# Fitting an antibody to a ubiquitin-like domain

An isoleucine sits on the strands of the ubiquitin-like domain of ZK688.5, an uncharacterized Caenorhabditis elegans protein, beside a loop with two consecutive glycines and an arginine. This surface is our target, and the binder is an antibody Fv. All structures and binding outcomes here are computed, not measured.

The target sequence: IRVTLKTLDDREATVTIGLQDTIQSLIDLGRREMNIQSGFQRVIAGGRVLNSTQTVQAAGISDGQTVHLVDRGPSG

The starting antibody: VH: QVQLVQSGAEMKKPGASVKVSCKASGYTFTDSVMHWVRQAPGQGLEWMGWIFIEYNITNYAQKFQDWVTMTRDTSINTAYMELRLRSDDTAVYYCARGLSEENAGNFADWGQGTLVTVSS VL: DIQMTQSPSFLSASVGDRVTITCRASQGVNDRLAWYQQKPGKAPKLLIYAASSLQRGVPSRFGGSGSGTEFTLTISSLQPEDFATYYCQQNFSTPPTFGPGTKVEIK

Predicted starting complex, target first:
Amino acid sequence: IRVTLKTLDDREATVTIGLQDTIQSLIDLGRREMNIQSGFQRVIAGGRVLNSTQTVQAAGISDGQTVHLVDRGPSG
Amino acid sequence: QVQLVQSGAEMKKPGASVKVSCKASGYTFTDSVMHWVRQAPGQGLEWMGWIFIEYNITNYAQKFQDWVTMTRDTSINTAYMELRLRSDDTAVYYCARGLSEENAGNFADWGQGTLVTVSS
Amino acid sequence: DIQMTQSPSFLSASVGDRVTITCRASQGVNDRLAWYQQKPGKAPKLLIYAASSLQRGVPSRFGGSGSGTEFTLTISSLQPEDFATYYCQQNFSTPPTFGPGTKVEIK
Repeated sequence: IRVTLKTLDDREATVTIGLQDTIQSLIDLGRREMNIQSGFQRVIAGGRVLNSTQTVQAAGISDGQTVHLVDRGPSG
Repeated sequence: QVQLVQSGAEMKKPGASVKVSCKASGYTFTDSVMHWVRQAPGQGLEWMGWIFIEYNITNYAQKFQDWVTMTRDTSINTAYMELRLRSDDTAVYYCARGLSEENAGNFADWGQGTLVTVSS
Repeated sequence: DIQMTQSPSFLSASVGDRVTITCRASQGVNDRLAWYQQKPGKAPKLLIYAASSLQRGVPSRFGGSGSGTEFTLTISSLQPEDFATYYCQQNFSTPPTFGPGTKVEIK
């Protein structure tokens, strides 16, 4: 499926990812496509921070969805 | 104890805007997502959108895209929903707290509701 | 969008009855299904989350079951304070969507 990743500073990248790929893989693709050097990233969709070990399918992400990639806060 | 206290009822004409406030207490405001849900008289519940408080990220239902703006002021623990009104927007508008954690997207805490009446 | 339906739309019952309400999703939502109770003039109250988990403070006569596309809410012995409208809601995918409601009335 295609997912648009958006950062807080309004950078965007559309990536192709498999339903059985993990949210961590989505994070890794976003870092590469947007040349992000910061250490920790989260994916926010559906009003939640997504668990990085679950699959794209298990997270309920739909084809063409925009989700947000943000820096991890150690306390939230 | 979690509380969400909303602003009072409003009477408006089509074409006007309304801004409903939702003041939160009893939890860390920035650790949450605020959802807005409305209910027309005698009707069911309709989700309007959410605002992820920490990052000021919004997501609106397609029906309300271009009509609604959701904001917050973390200095006073308050979320806002502003809607440009049409004649069919009479409803009770609720804020509802969602937790930002995985599997915590349920609406456990609701405001008391704000009736917005649109009459021509 | 995932459409939610409920049956029945209306239910007339007596105190002490066992009540069962069904909710169906147009596509699978795993266990990401919640049930709410709403009384007139009041905000909805969360009863069940994750299809079968009882929210804190909710009486044990309420129970939920199901997964995927079909879910039930059961009230094992209906009490006077249980006459209300009940809504299911999926929170699996965006947008979250509600069922149309089931009104439980005094017989």

Numbering runs sequentially along each chain. Each round makes replacements in the parent sequence, the best design so far.

## The Gly60 edge and the Ile44 patch

Are heavy-chain Ala104Gly and light-chain Ser93Tyr an upgrade for predicted binding? Yes, and both join the parent sequence. In CDR-L3, the serine only grazes target Gly60, whereas tyrosine packs against it, plausibly because glycine leaves backbone exposed for a flat ring. Position 104, in CDR-H3, just brushes target Arg48 either way. Neither replacement can take sole credit.

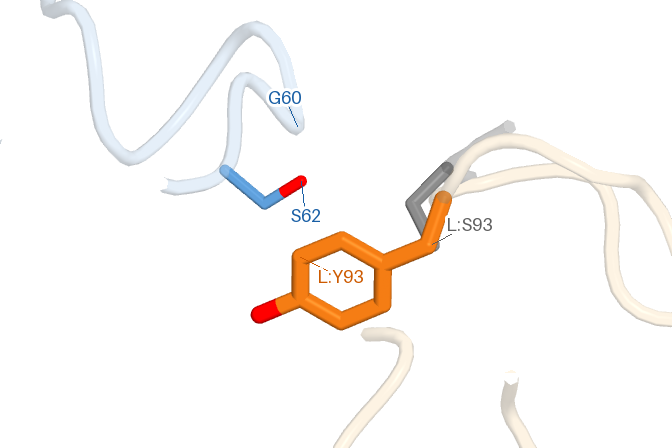
Light-chain Ser93Tyr beside target Gly60 and Ser62, with the old side chain gray, the new one orange and target residues blue. Throughout, dashed lines are the polar contacts of just the one model drawn; the text goes by what most predictions agree on, which may be fewer bonds.

Do heavy-chain Asp31Arg and Phe52Gln leave predicted binding intact? No, they impair it. Position 31, in CDR-H1, goes from no steady contact to placing a positive charge near target Arg72. In CDR-H2, phenylalanine packs against target Ile44 and Val49, while glutamine scarcely reaches Ile44. Repulsion and lost packing may both contribute, despite a new salt bridge from heavy-chain Glu101 to target Arg72.

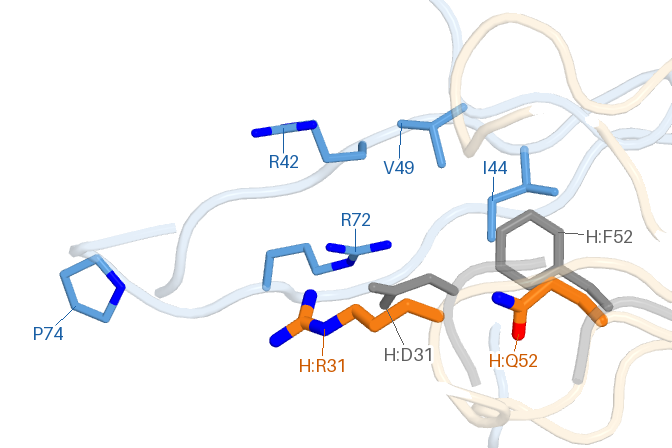
Heavy-chain Asp31Arg and Phe52Gln with target Ile44, Val49 and Arg72.

Is heavy-chain Phe52Trp a gain, a loss or neutral? A large predicted loss. Phenylalanine rests on target Ile44 and Val49, but tryptophan yields no reliable pose. The larger ring may simply not fit.

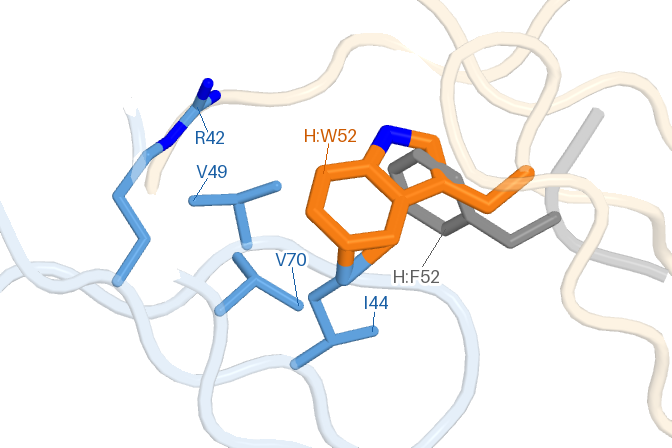
Heavy-chain Phe52Trp with target Ile44 and Val49.

Do light-chain Asn91His and Thr94Asn, both in CDR-L3, upgrade the parent sequence? Yes, predicted binding improves, and both are kept. Position 91 retains its backbone hydrogen bond to target Arg48, and position 94 goes from skimming target Gly46 and Gln65 to packing against Gly46. Heavy-chain Phe52 also gains packing on target Gly47, and heavy-chain Glu102 a backbone hydrogen bond to Arg48. Together, the pair seems to seat this target loop more snugly.

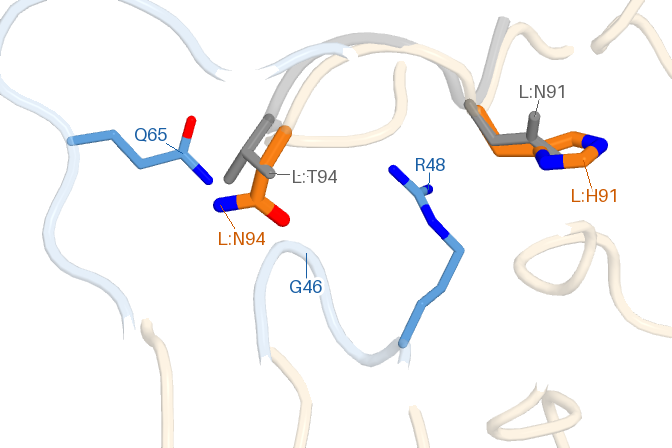
Light-chain Asn91His and Thr94Asn with target Gly46, Arg48 and Gln65.

## The side chains of CDR-H2 and CDR-L3

Does modelled binding survive heavy-chain Ile57Glu? No, it is badly impaired. This CDR-H2 isoleucine packs against target Leu8 and His68, and with glutamate the complex cannot be placed confidently. Burying a charge beside leucine is probably costly.

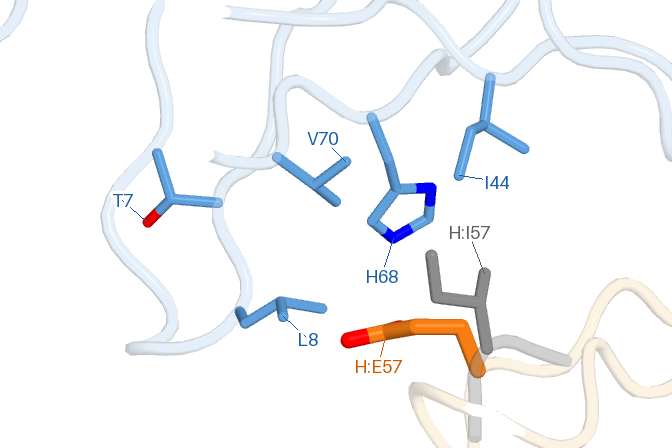
Heavy-chain Ile57Glu, laid onto the parent's pose, with target Leu8 and His68.

Do light-chain Phe92Ser and Asn94His amount to a gain, a loss or neither? A large loss, as computed. Phenylalanine covers target Ala58, Ala59 and Gly60 and hydrogen-bonds to Arg48 through its backbone; serine makes only glancing contact. Histidine at 94 still packs against target Gly46, so the missing ring is the likelier cause.

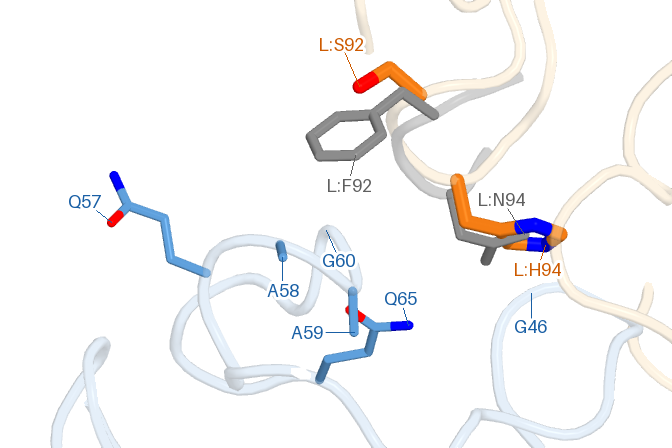
Light-chain Phe92Ser and Asn94His with target Gly46, Ala58, Ala59 and Gly60.

Are heavy-chain Phe52Asn and Ile57Leu an upgrade? No, they are a steep predicted downgrade. Leucine preserves the contacts with target Leu8 and His68. Asparagine, however, trades packing across target Ile44, Gly47, Arg48 and Val49 for a hydrogen bond to the Gly47 backbone, apparently a poor exchange on a greasy surface.

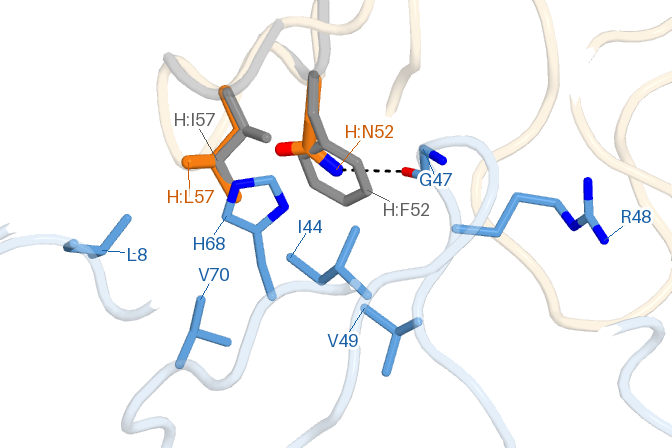
Heavy-chain Phe52Asn and Ile57Leu with target Leu8, Ile44, Gly47, Val49 and His68.

Does heavy-chain Tyr55Arg leave binding intact? No, predicted binding falls sharply. This CDR-H2 tyrosine lies on target Leu8, Ile44 and Val70 and hydrogen-bonds to Arg42. Arginine gives no dependable pose, perhaps because it removes the ring and brings like charges together.

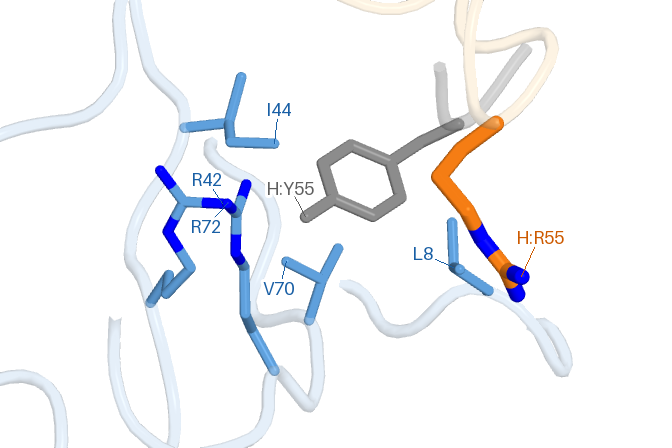
Heavy-chain Tyr55Arg, laid onto the parent's pose, with target Leu8, Arg42, Ile44 and Val70.

## The glycine loop and its neighbors

Where does heavy-chain Gly104Trp land: gain, loss or neutral? It is a large predicted loss. Glycine hardly meets target Arg48, while tryptophan packs against Gly46, Gly47 and Arg48. Yet heavy-chain Glu102 and light-chain His91 both lose their backbone hydrogen bonds to that arginine, suggesting that the bulk disrupts a better arrangement.

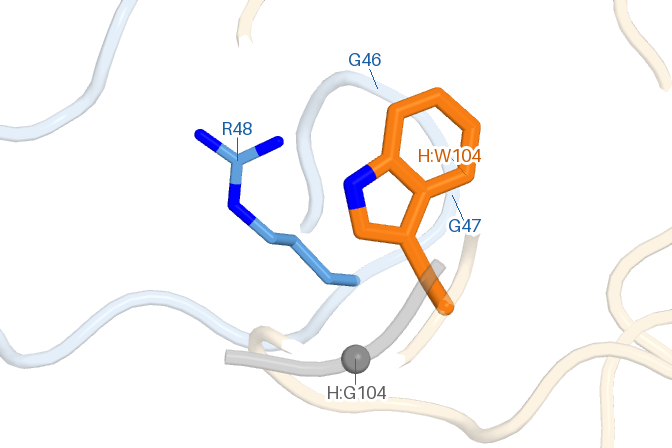
Heavy-chain Gly104Trp with target Gly46, Gly47 and Arg48.

Is heavy-chain Ser100Asn an upgrade for expected binding? No, it is a sideways move, and serine stays. Both residues pair their CDR-H3 backbone with that of target Val49, a bond that needs no particular side chain. Nearby, heavy-chain Glu102 swaps a hydrogen bond to the target's Asn51 backbone for one to Gln54.

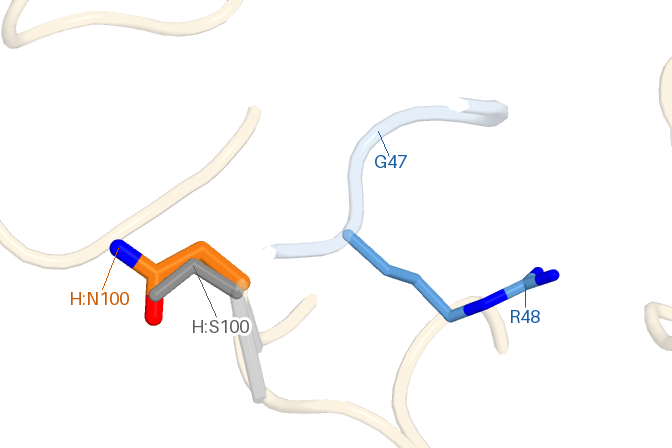
Heavy-chain Ser100Asn with target Gly47 and Arg48.

Does binding hold up with heavy-chain Phe52Tyr and Tyr55Gln? No, the prediction is far worse. The original rings share target Ile44 and reach Val49 and Leu8 on either side, but the variant has no trustworthy pose. Either the added hydroxyl at 52 or the lost ring at 55 could be responsible.

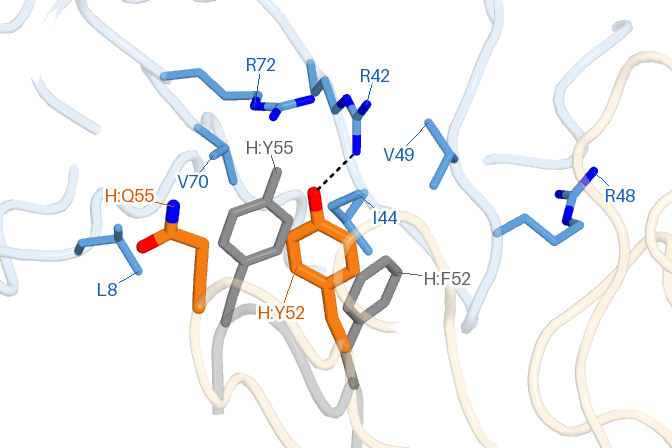
Heavy-chain Phe52Tyr and Tyr55Gln with target Leu8, Arg42, Ile44 and Val49.

Does heavy-chain Trp50Asp count as a gain, a loss or neutral? A large modelled loss. The CDR-H2 tryptophan lies against target Gly46 and Gly47, which aspartate hardly reaches. A broad ring likely suits this bare backbone better than a short, charged side chain.

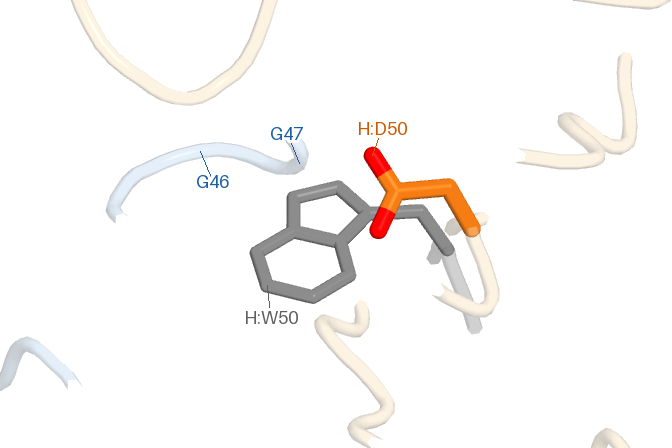
Heavy-chain Trp50Asp with target Gly46 and Gly47.

## Around the target's arginines

Do heavy-chain Ser100Phe and Glu102Ser, both in CDR-H3, offer an upgrade? No, predicted binding is about level, and neither is kept. Phenylalanine retains the backbone pairing with target Val49 and adds packing there. Serine at 102 keeps the backbone bond to target Arg48 but loses glutamate's bonds to Val49 and Asn51. The effects may cancel, or both may be small.

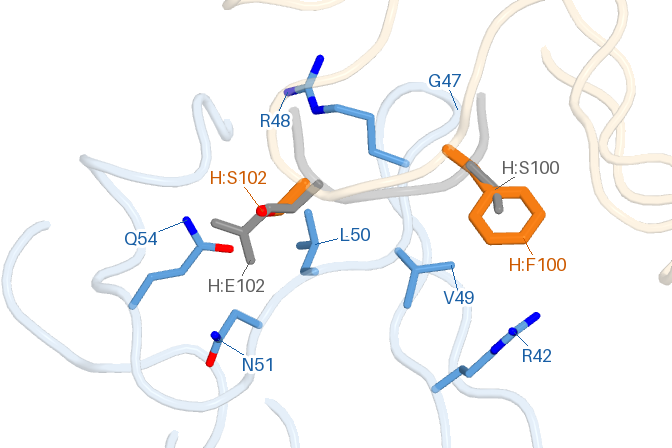
Heavy-chain Ser100Phe and Glu102Ser with target Arg48, Val49 and Asn51.

Does heavy-chain Tyr55Asp preserve predicted binding? No, it greatly impairs it. Aspartate forms a salt bridge with target Arg42 in place of tyrosine's hydrogen bond, but gives up the packing on Leu8, Ile44 and Val70. Since both charges fare poorly here, the ring's coverage appears to be what matters.

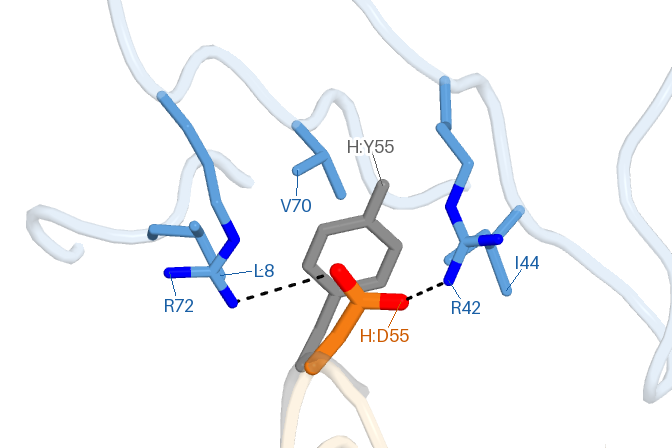
Heavy-chain Tyr55Asp with target Leu8, Arg42, Ile44 and Val70.

Are light-chain His91Asn and Tyr93Ser a gain, a loss or a draw? A predicted loss. Position 91 keeps its backbone bond to target Arg48, while serine exchanges tyrosine's packing on target Gly60 for a hydrogen bond to its backbone. Heavy-chain Glu102 loses its bond to Arg48, and light-chain Arg32 now sits near that like charge. Both replacements restore starting residues, so at least one of the earlier changes seems useful.

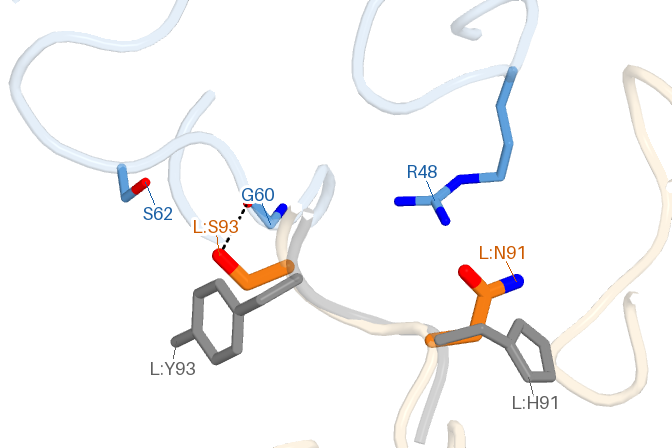
Light-chain His91Asn and Tyr93Ser with target Arg48, Gly60 and Ser62.

Is heavy-chain Glu101His an upgrade over the parent sequence? Yes, predicted binding improves, and it is kept. Both residues merely brush target Arg48 and Val49 from CDR-H3, so local contacts do not explain the gain. Farther off, heavy-chain Glu54 gains hydrogen bonds to target Ser75, and heavy-chain Tyr55 one to the target's Arg72 backbone.

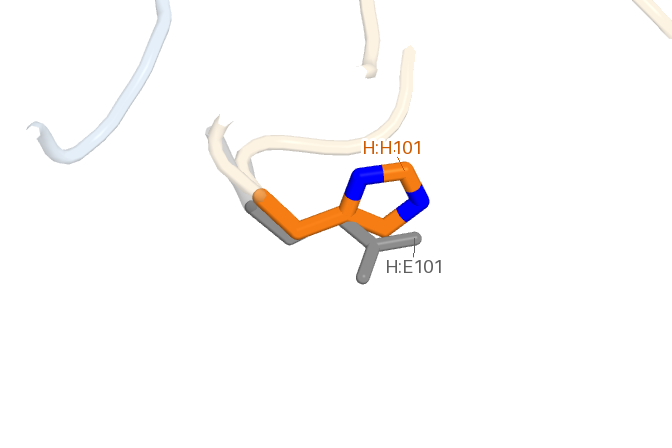
Heavy-chain Glu101His, with no target residue close enough to be drawn.

## The interface as a whole

The best design carries heavy-chain Glu101His and Ala104Gly with light-chain Asn91His, Ser93Tyr and Thr94Asn. It is predicted to bind far better than the starting antibody, with a confidently modelled interface.

Its sequence: VH: QVQLVQSGAEMKKPGASVKVSCKASGYTFTDSVMHWVRQAPGQGLEWMGWIFIEYNITNYAQKFQDWVTMTRDTSINTAYMELRLRSDDTAVYYCARGLSHENGGNFADWGQGTLVTVSS VL: DIQMTQSPSFLSASVGDRVTITCRASQGVNDRLAWYQQKPGKAPKLLIYAASSLQRGVPSRFGGSGSGTEFTLTISSLQPEDFATYYCQQHFYNPPTFGPGTKVEIK

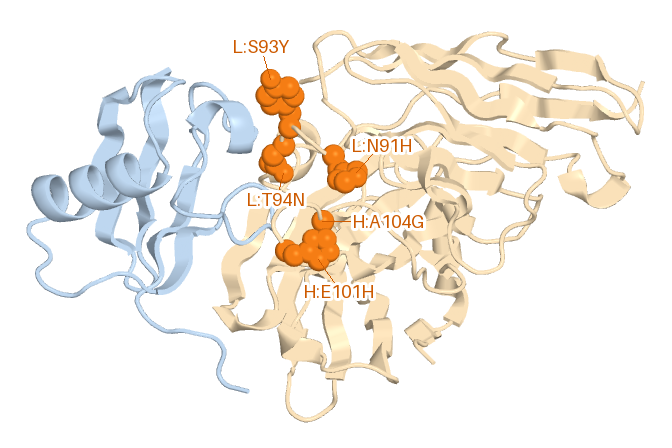
The whole final complex, with the target pale blue, the binder pale orange and side chains that differ from the start as orange spheres.

The predictions favor a hydrophobic, largely aromatic CDR-H2: heavy-chain Trp50 against the target's two glycines, Phe52 and Tyr55 over target Ile44, and an aliphatic residue at 57 against target Leu8 and His68. They also favor rings at light-chain 92 and 93 around target Gly60, though the evidence there comes from paired replacements.

Target Arg48 and Val49 appear to want backbone hydrogen bonds, supplied by heavy-chain 100 and 102 and light-chain 91 and 92. Heavy-chain 100 tolerates varied side chains, while 104 does best small and 101 prefers histidine to glutamate. The predictions argue against extra bulk at heavy-chain 52 or 104, charges at heavy-chain 50, 55 or 57, and giving up a well-packed ring for a single hydrogen bond or salt bridge.